The target is a bacterial nucleotidyltransferase: MRRETERLQDIWEAISAIERYANQGRQAFDEQELIQVWIVHHLQIIGEAANSLSNELRNQYSQVPWPQIIAFRNILVHEYFRISLNLVWAIVENNLPPLKVTVERMLQELEQE

The starting binder is a nanobody, numbered sequentially along its chain: DVQLVESGGGLVQPGGSLRLSCAASGFTSSIGHMGWFRQAPGKEREFIGGIEWESNEPYYAVSVKGRFTISRDNSKNTLYLQMNSLRPEDTAVYYCAAGKKFLWGPSPDMDYWGQGTLVTVSS

Co-folded model of the target and the binder:
């Protein structure tokens, strides 16, 4: 239980770290390799933390696409020459906001148990 | 057989405000998220934001900051989009969408979509 809380906090912190630079917008992301590397690094952290959660916890929160999140980390690690900046930005723009809300709820619910 | 019906679109002057509504009907017990999208002429469909249904917590696309507010009426299964300080660039067809879970991928493809409501911002 404490270990899973720490992994969820890792996810929340990684999303927050991404937001710090993603808030500069798509043009900054396209133009600045340091922002690109920063975001990709933290997306890998999210996938690794998600992979470390128990099957029981992931099944309890099945509205999160855990398998897809974990699989994306594998792509980032193994396909580094083929990473699409459009795909990375789509994850940041569309998929991290709902993930963050759900992770915040998971943290609240686990702390109350 | 979830059905989504948007309303509230229309013509508004730059700097104005508009509130869109999305009424949901059908069996929605499995719905985990609802959201708003828009599509301007000649452009790809763009995510605006959504709400996690169980927690009632809204979330927003990074590119859409501070001007739009998403809320819901739990008693009516209705999602709202409050748009303030409207600009000509906000001219688009606005869509409501719903799904069991949020998607992870290059295009957010929700399970259910409304027909859309046109918002035109012009002087």
């Amino acid at each position: 239980m404490r270990r899973e809380t720490e992994r969820l906090q890792d996810i929340w912190e990684a999303i927050s770290a991404i937001e710090r630079y993603a808030n500069q917008g798509r043009q900054a992301f396209d133009e600045q390799e340091l922002i690109q590397v920063w975001i990709v690094h933290h997306l890998q952290i999210i996938g690794e933390a998600a992979n470390s959660l128990s099957n029981e916890l992931r099944n309890q929160y099945s509205q999160v696409p855990w398998p897809q999140i974990i699989a994306f980390r594998n792509i980032l690690v193994h396909e580094y020459f083929r990473i699409s900046l459009n795909l990375v930005w789509a994850i940041v723009e569309n998929n991290l906001p709902p993930l963050k809300v759900t992770v915040e709820r998971m943290l609240q619910e686990l702390e109350q148990e | 057989d979830v059905q989504l019906v948007e309303s509230g679109g229309g013509l508004v002057q730059p700097g104005g405000s508009l509130r869109l509504s999305c009424a949901a009907s059908g069996f929605t017990s499995s719905i985990g998220h609802m959201g708003w999208f828009r599509q301007a002429p000649g452009k790809e469909r763009e995510f605006i934001g959504g709400i996690e249904w169980e927690s009632n917590e809204p979330y927003y696309a990074v590119s859409v900051k501070g001007r739009f507010t998403i809320s819901r009426d739990n008693s009516k299964n209705t999602l709202y989009l409050q748009m303030n300080s409207l600009r000509p660039e906000d001219t688009a067809v606005y869509y409501c969408a719903a799904g069991k879970k949020f998607l992870w991928g290059p295009s957010p493809d929700m399970d259910y979509w409304g027909q859309g409501t046109l918002v035109t911002v012009s002087s």

All structures and effects below come from comparing computed predictions, and none is measured.

Problem. If the starting binder carried Glu54Pro, would it be predicted to hold the target more firmly?

Solution. No, less firmly, so the start remains the baseline, the best design so far. Glu54, in the binder's CDR2 loop, forms a salt bridge with target Arg105, whereas the variant cannot be placed reliably on the target. Proline removes the charge but also restricts the backbone, which may distort the loop.

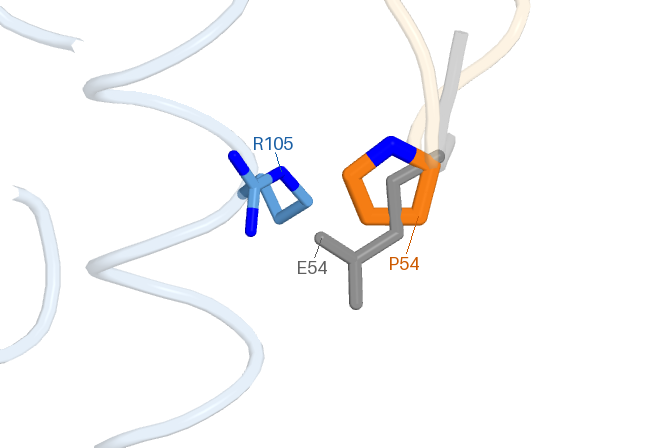
Glu54Pro beside target Arg105, with the old side chain gray, the new one orange and the target blue. Each close-up shows one of several predicted models, with close polar atoms joined by dashes; the text goes by what most predictions agree on, which may be fewer bonds.

Problem. Suppose Phe102Trp were present. Would the nanobody become a poorer binder?

Solution. Yes, a poorer one is predicted, and the baseline stays. Phe102 in CDR3 rests against target Val64, Pro65, Pro98 and Leu99. With tryptophan, no dependable binding arrangement emerges. This hydrophobic patch may have room for one ring but not for two fused ones.

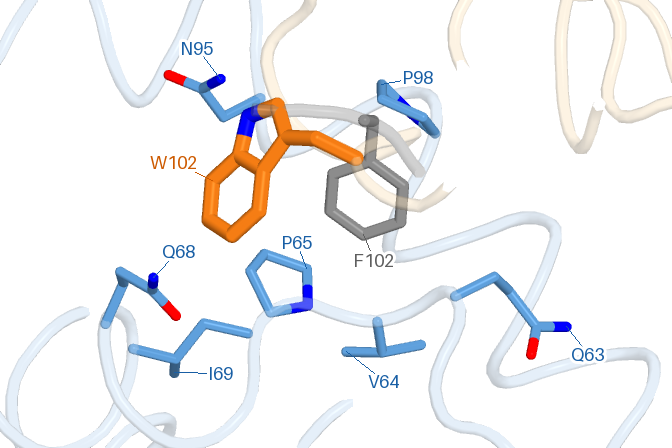
Phe102Trp laid onto the earlier pose, near target Val64, Pro65 and Pro98.

Problem. Does Glu57Lys compromise recognition of the target?

Solution. No, predicted recognition improves greatly. Both side chains at this CDR2 position lie against target Val101, but lysine adds a salt bridge to target Glu104. Putting a positive charge in place of a negative one near that acid probably explains the gain. The replacement enters the baseline.

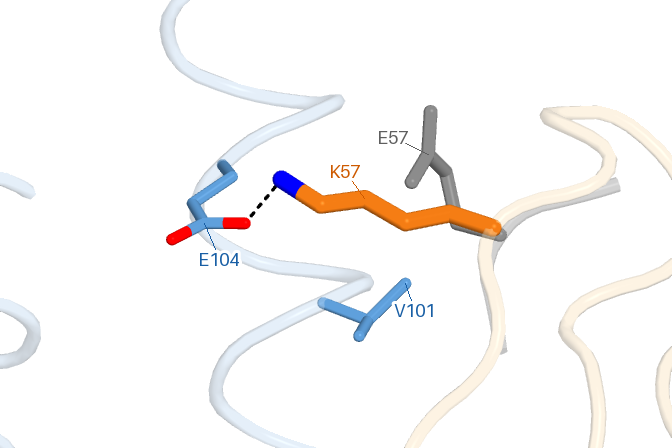
Glu57Lys with target Val101 and Glu104.

Problem. Is the Glu54Pro+Lys57Ser+Trp104Phe+Gly105Asn variant expected to keep, gain or lose binding?

Solution. It is expected to lose a great deal, and is set aside. In the baseline, binder Glu54 touches target Arg105, binder Lys57 makes its salt bridge, and binder Gly105 grazes target Ile91 and Asn95. Trp104 in CDR3 nestles among target Pro65, Gln68, Ile69, Phe72, Ile91, Asn95, Leu96 and Leu99. The variant has no trustworthy placement, and this step cannot apportion the blame.

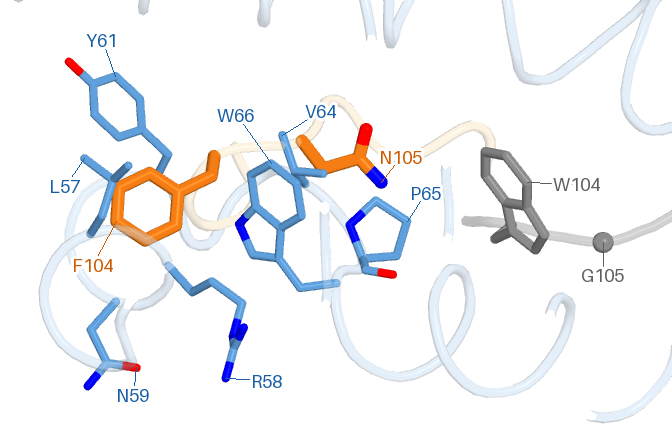
Trp104Phe+Gly105Asn laid onto the earlier pose, with target Tyr61, Val64, Pro65 and Trp66.

Problem. With Trp104Tyr alone, would the binder hold the target more firmly?

Solution. No, far less firmly in the prediction, so tryptophan stays. Binder Trp104 fills a largely hydrophobic pocket between target helices, and with tyrosine the complex becomes uncertain. A smaller ring tipped with a polar hydroxyl probably fills that space poorly.

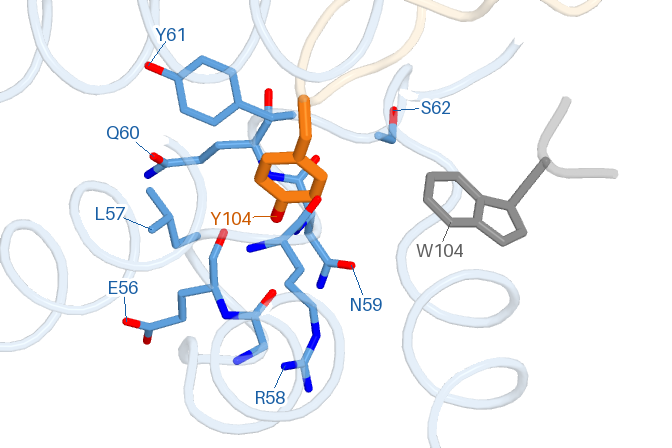
Trp104Tyr laid onto the earlier pose, with target residues Asn55 through Ser62.

Problem. Suppose Glu54Arg+Pro58Asn+Tyr59Leu+Pro108Ala were present. Would this make a poorer binder?

Solution. Yes, a much poorer one is predicted, and the baseline stands. Before the change, binder Tyr59 covers target Pro97, Pro98 and Val101, binder Pro58 brushes that valine, and binder Pro108 meets target Asn94. Binder Glu54 lies near target Arg105 and Glu109, so arginine could trade one repulsion for another. Losing the tyrosine ring may also hurt, but the variant's contacts are too uncertain to tell.

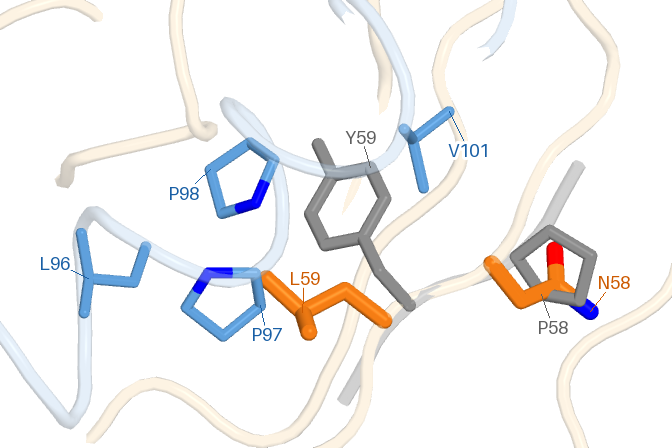
Pro58Asn+Tyr59Leu laid onto the earlier pose, with target Leu96, Pro97, Pro98 and Val101.

Problem. Does Pro106Thr compromise recognition of the target?

Solution. Yes, modelled recognition suffers, and proline is kept. Pro106 in CDR3 touches target Leu87 and hydrogen bonds through its backbone to target Asn94. Threonine reaches target Leu87 and Ala90 but lacks that bond. Elsewhere, binder Phe102 gains contact with target Val64, while binder Pro108 leaves target Asn94. Proline's rigidity may be what holds the loop against that asparagine.

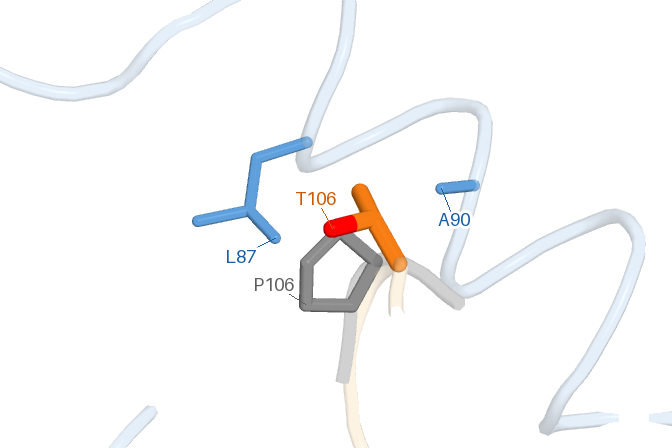
Pro106Thr with target Leu87 and Ala90.

Problem. Should the Gly105Leu variant be expected to keep, gain or lose binding?

Solution. It is expected to lose binding, leaving the baseline unchanged. Gly105 in CDR3 only skims target Ile91 and Asn95, while leucine makes a backbone hydrogen bond to the latter. The contacts therefore do not explain the loss. The loop may need glycine's small size or flexibility.

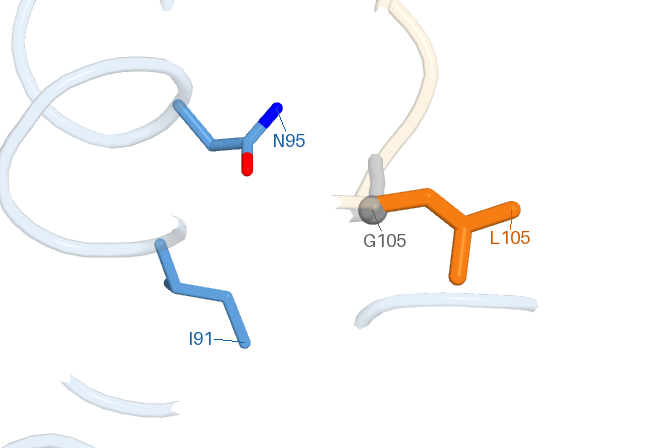
Gly105Leu with target Ile91 and Asn95.

Problem. If the binder carried Glu52Asn, would its hold on the target be firmer?

Solution. No, the predicted hold is far weaker, so glutamate stays. Glu52 in CDR2 lies against target Val101, Thr102 and Arg105, with a hydrogen bond to the threonine and a salt bridge to the arginine. The variant finds no convincing position. Asparagine is shorter and neutral, and probably cannot sustain this network.

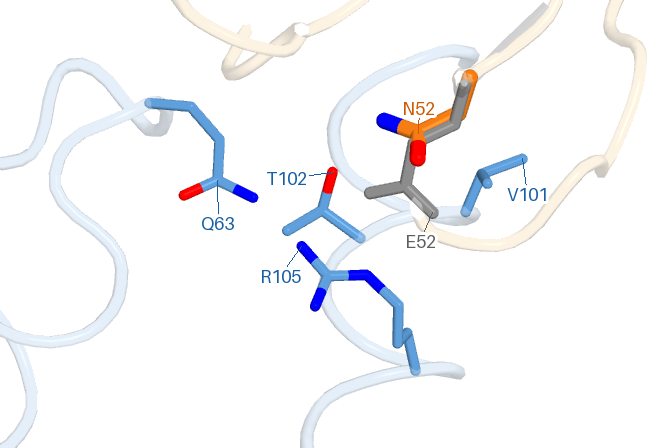
Glu52Asn laid onto the earlier pose, with target Gln63, Val101, Thr102 and Arg105.

Problem. Suppose Pro58Glu+Tyr59Trp+Ser107Glu+Pro108Met were introduced. Would binding be poorer?

Solution. Yes, much poorer as computed, and none is retained. The replacements alter binder Pro58 and Tyr59 beside target Val101, binder Pro108 on target Asn94, and binder Ser107, which has no lasting contact. The new complex is poorly defined. A bulkier ring, two added negative charges and two lost prolines are all possible causes.

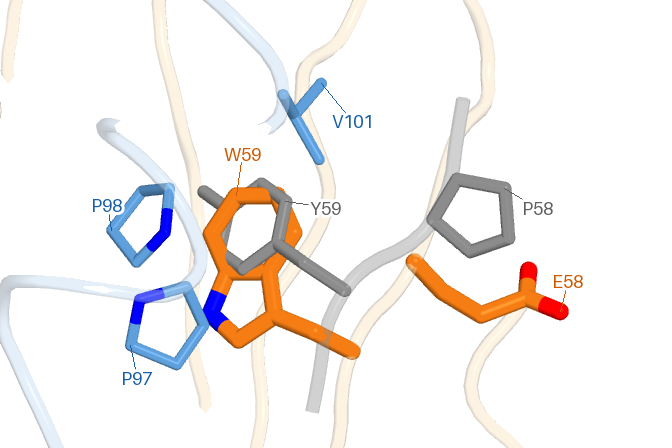
Pro58Glu+Tyr59Trp with target Pro97, Pro98 and Val101.

Problem. Does His33Ile+Trp53Leu+Glu54Ala+Leu103Ala compromise recognition of the target?

Solution. No, predicted recognition improves greatly, and all four join the baseline. His33 in CDR1 only grazes the target, and neither its isoleucine replacement nor either residue at binder position 53 makes steady contact. Binder Ala54 still touches target Arg105 but puts no negative charge near target Glu109. Binder Ala103 keeps the backbone hydrogen bond to target Asn95.

Binder Phe102 gains packing against target Gln63 and Val64 and a backbone-to-backbone hydrogen bond with that glutamine, while binder Pro108 loses contact with target Asn94. Reduced repulsion and a better seated CDR3 may both help, but no single replacement can be credited.

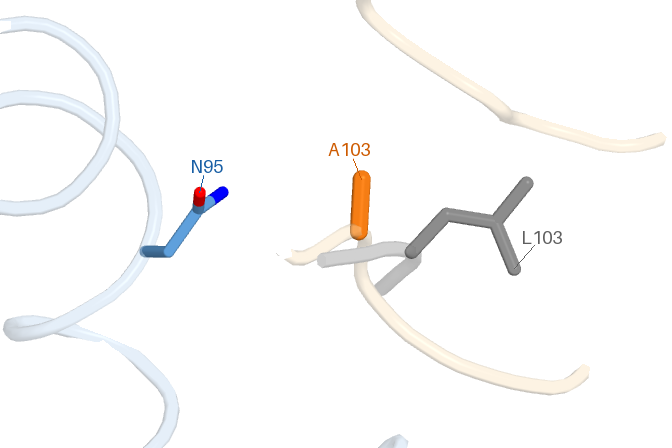
Leu103Ala with target Asn95.

Problem. Is Glu52Leu+Tyr59Phe+Ala103Trp+Gly105Trp expected to keep, gain or lose binding?

Solution. A large loss is expected, and the baseline holds. There, binder Glu52 bonds with target Gln63, Thr102 and Arg105, and the backbones of binder Ala103 and Gly105 both bond to target Asn95. The variant cannot be positioned with confidence. Leucine lacks glutamate's polar group, the tryptophans may crowd CDR3, and the ring over target Pro97 and Pro98 loses its hydroxyl, but this step does not separate those effects.

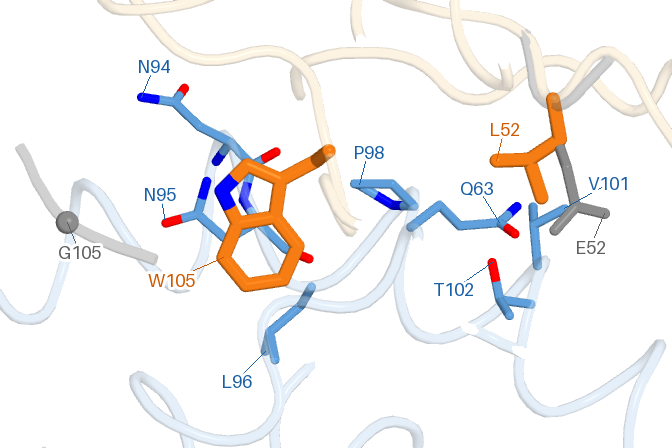
Glu52Leu+Gly105Trp laid onto the earlier pose, with target Gln63, Asn95, Val101 and Thr102.

Problem. Given Gly105Asn alone, would the binder hold on more firmly?

Solution. No, far less firmly by prediction, so glycine remains. Its backbone hydrogen bonds to target Asn95, whereas the asparagine variant has no reliable fit. Since both a hydrophobic and a polar side chain fare worse here, the constraint is probably space or backbone shape.

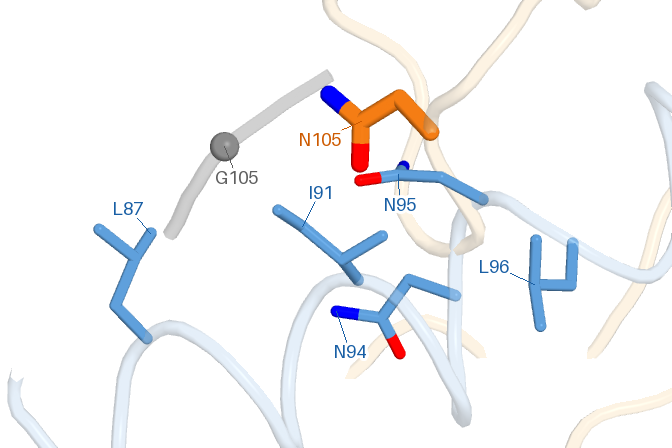
Gly105Asn laid onto the earlier pose, with target Leu87, Ile91, Asn94 and Asn95.

Problem. Suppose Lys57Ala+Lys101Arg+Ala103Ser+Gly105Ser were present. Would the nanobody be a poorer binder?

Solution. Yes, a far poorer one is predicted, and the set is dropped. Binder Arg101 keeps lysine's contact with target Gln63 and adds a hydrogen bond to its backbone, but both serines lose the backbone bonds to target Asn95. Binder Lys57 by now only brushes target Val101, and alanine there makes no steady contact. Packing also disappears between binder Ala54 and target Arg105, and between binder Val62 and target Glu93. These losses plausibly outweigh the added bond.

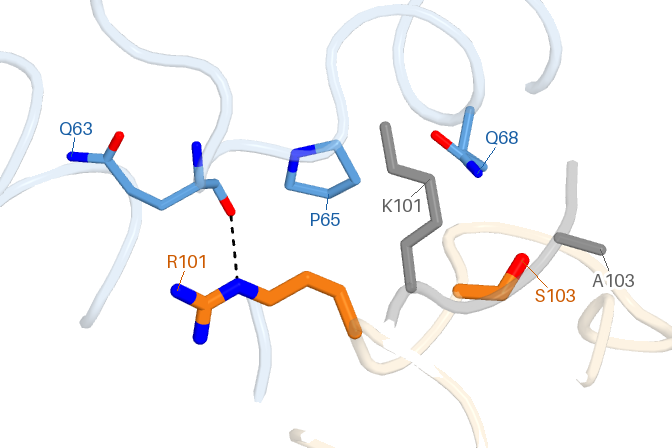
Lys101Arg+Ala103Ser with target Gln63, Pro65 and Gln68, the old binder laid onto the new pose.

Problem. Does Tyr59Val compromise recognition of the target?

Solution. Yes, severely in the prediction, so tyrosine is kept. This CDR2 ring spreads across target Pro97, Pro98 and Val101, and with valine the binder's placement is uncertain. Aromatic rings stack well on prolines, and a short branched side chain probably cannot span the same surface.

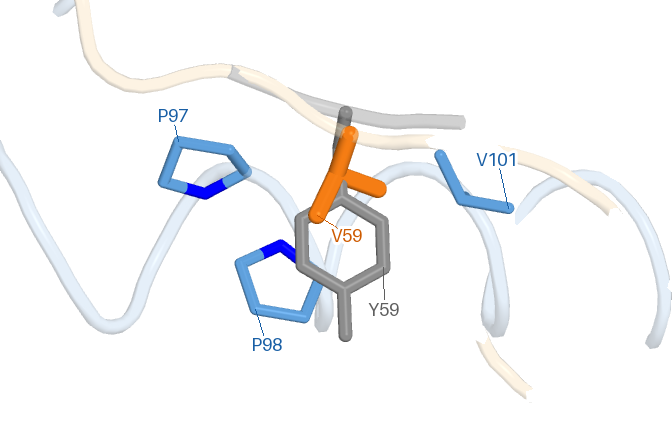
Tyr59Val with target Pro97, Pro98 and Val101.

Problem. Would the Lys101Gly variant be expected to keep, gain or lose binding?

Solution. It is expected to keep about the same binding, and the baseline retains lysine. Lys101 in CDR3 leans on target Gln63, which glycine hardly reaches, while binder Trp104 gains a backbone hydrogen bond to target Gln68. Either the lysine contributes little or the new bond offsets its loss.

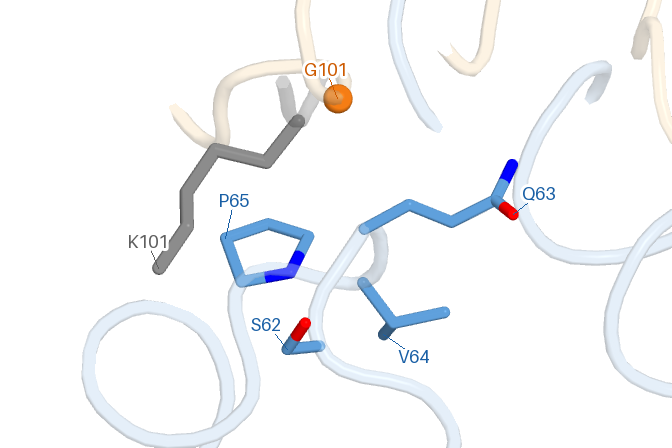
Lys101Gly with target Ser62, Gln63, Val64 and Pro65.

Problem. If the binder carried Ala54Leu, would it hold the target more firmly?

Solution. No, less firmly as modelled, and alanine stays. Both residues touch target Arg105, so the contacts offer no clear explanation. A larger hydrophobic group may simply be awkward beside this charged part of the target.

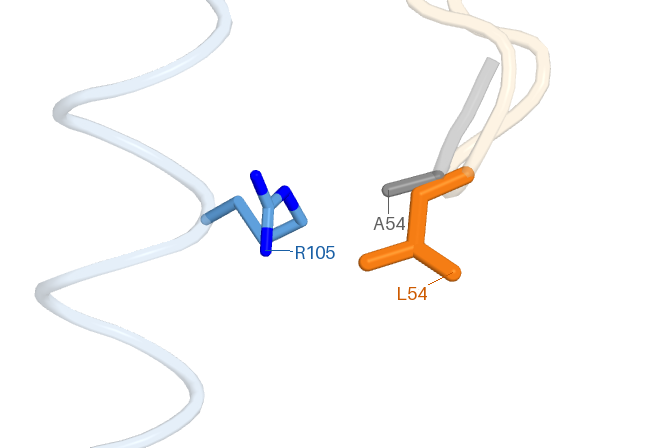
Ala54Leu with target Arg105.

Problem. Suppose Glu52Thr+Lys100Asn+Lys101His+Trp104Met were introduced. Would binding become poorer?

Solution. Yes, predicted binding is far poorer, and the baseline is unchanged. Binder Lys100 only skims target Ser62 and Gln63, and binder Lys101 rests on the latter. Binder Glu52 and Trp104, by contrast, occupy the polar network and the hydrophobic pocket. The variant yields no credible complex. Earlier single replacements make these last two positions the likeliest causes, though neither is isolated here.

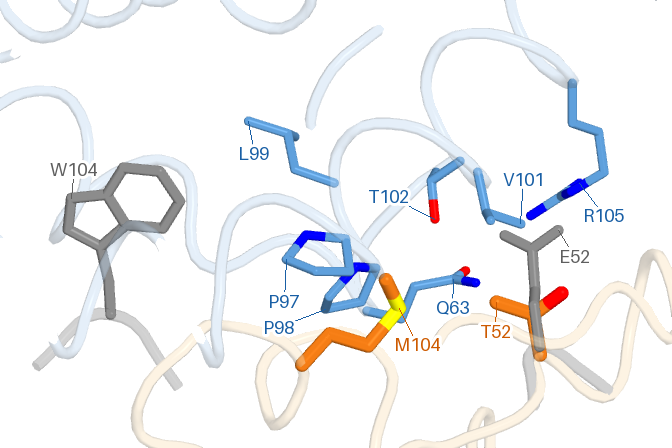
Glu52Thr+Trp104Met laid onto the earlier pose, with target Gln63, Leu99, Thr102 and Arg105.

Problem. Does Gly32Lys compromise recognition of the target?

Solution. No, predicted recognition improves, and the replacement enters the baseline. Gly32 in CDR1 has no steady contact, whereas lysine reaches target Gln63 and lies against it. No salt bridge appears, so the benefit may come from the long side chain extending the contact surface.

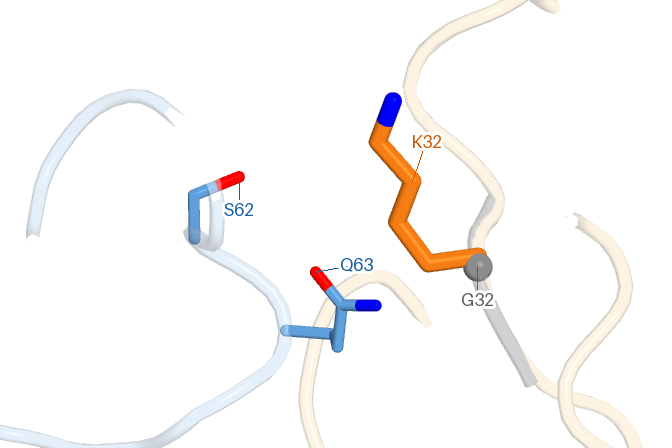
Gly32Lys with target Ser62 and Gln63.

The best design overall carries Gly32Lys+His33Ile+Trp53Leu+Glu54Ala+Glu57Lys+Leu103Ala. Its interface is modelled with confidence, and it is predicted to bind far better than the start.

Its sequence is: DVQLVESGGGLVQPGGSLRLSCAASGFTSSIKIMGWFRQAPGKEREFIGGIELASNKPYYAVSVKGRFTISRDNSKNTLYLQMNSLRPEDTAVYYCAAGKKFAWGPSPDMDYWGQGTLVTVSS

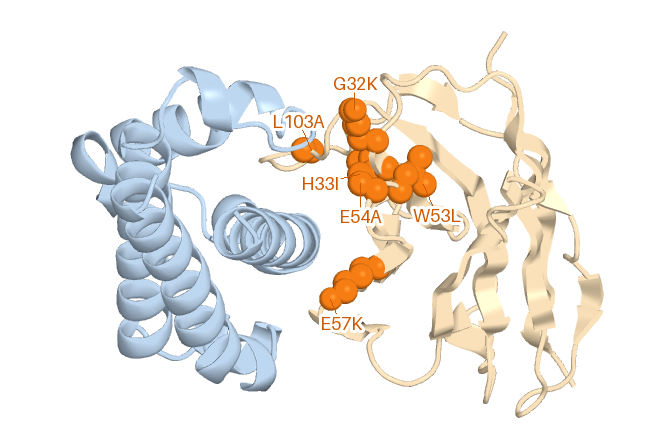
The final complex, with the target pale blue, the binder pale orange and side chains that differ from the start as orange spheres.

Against this target, the predictions favor a binder built around three aromatic residues and one acid. Binder Trp104 fills the hydrophobic pocket, Phe102 covers the patch around target Pro65 and Pro98, and binder Tyr59 lies across target Pro97, Pro98 and Val101. Binder Glu52 has the reach and charge to engage target Gln63, Thr102 and Arg105. In CDR3, the predictions favor Gly105 and Pro106, with the backbone at positions 103 and 105 bonded to target Asn95. Binder framework residues Phe47, Ala61, Val62 and Ser63 meet the target at Glu93 and Asn94, although no step tests them.

Around this core, the predictions favor lysine at binder positions 32 and 57, though the latter's salt bridge does not persist in the final model. Alanine is preferred to leucine at binder position 54, and position 101 tolerates losing its side chain. The predictions argue against resizing the binder's aromatic anchors, neutralizing Glu52, placing proline at 54 or adding a side chain at 105.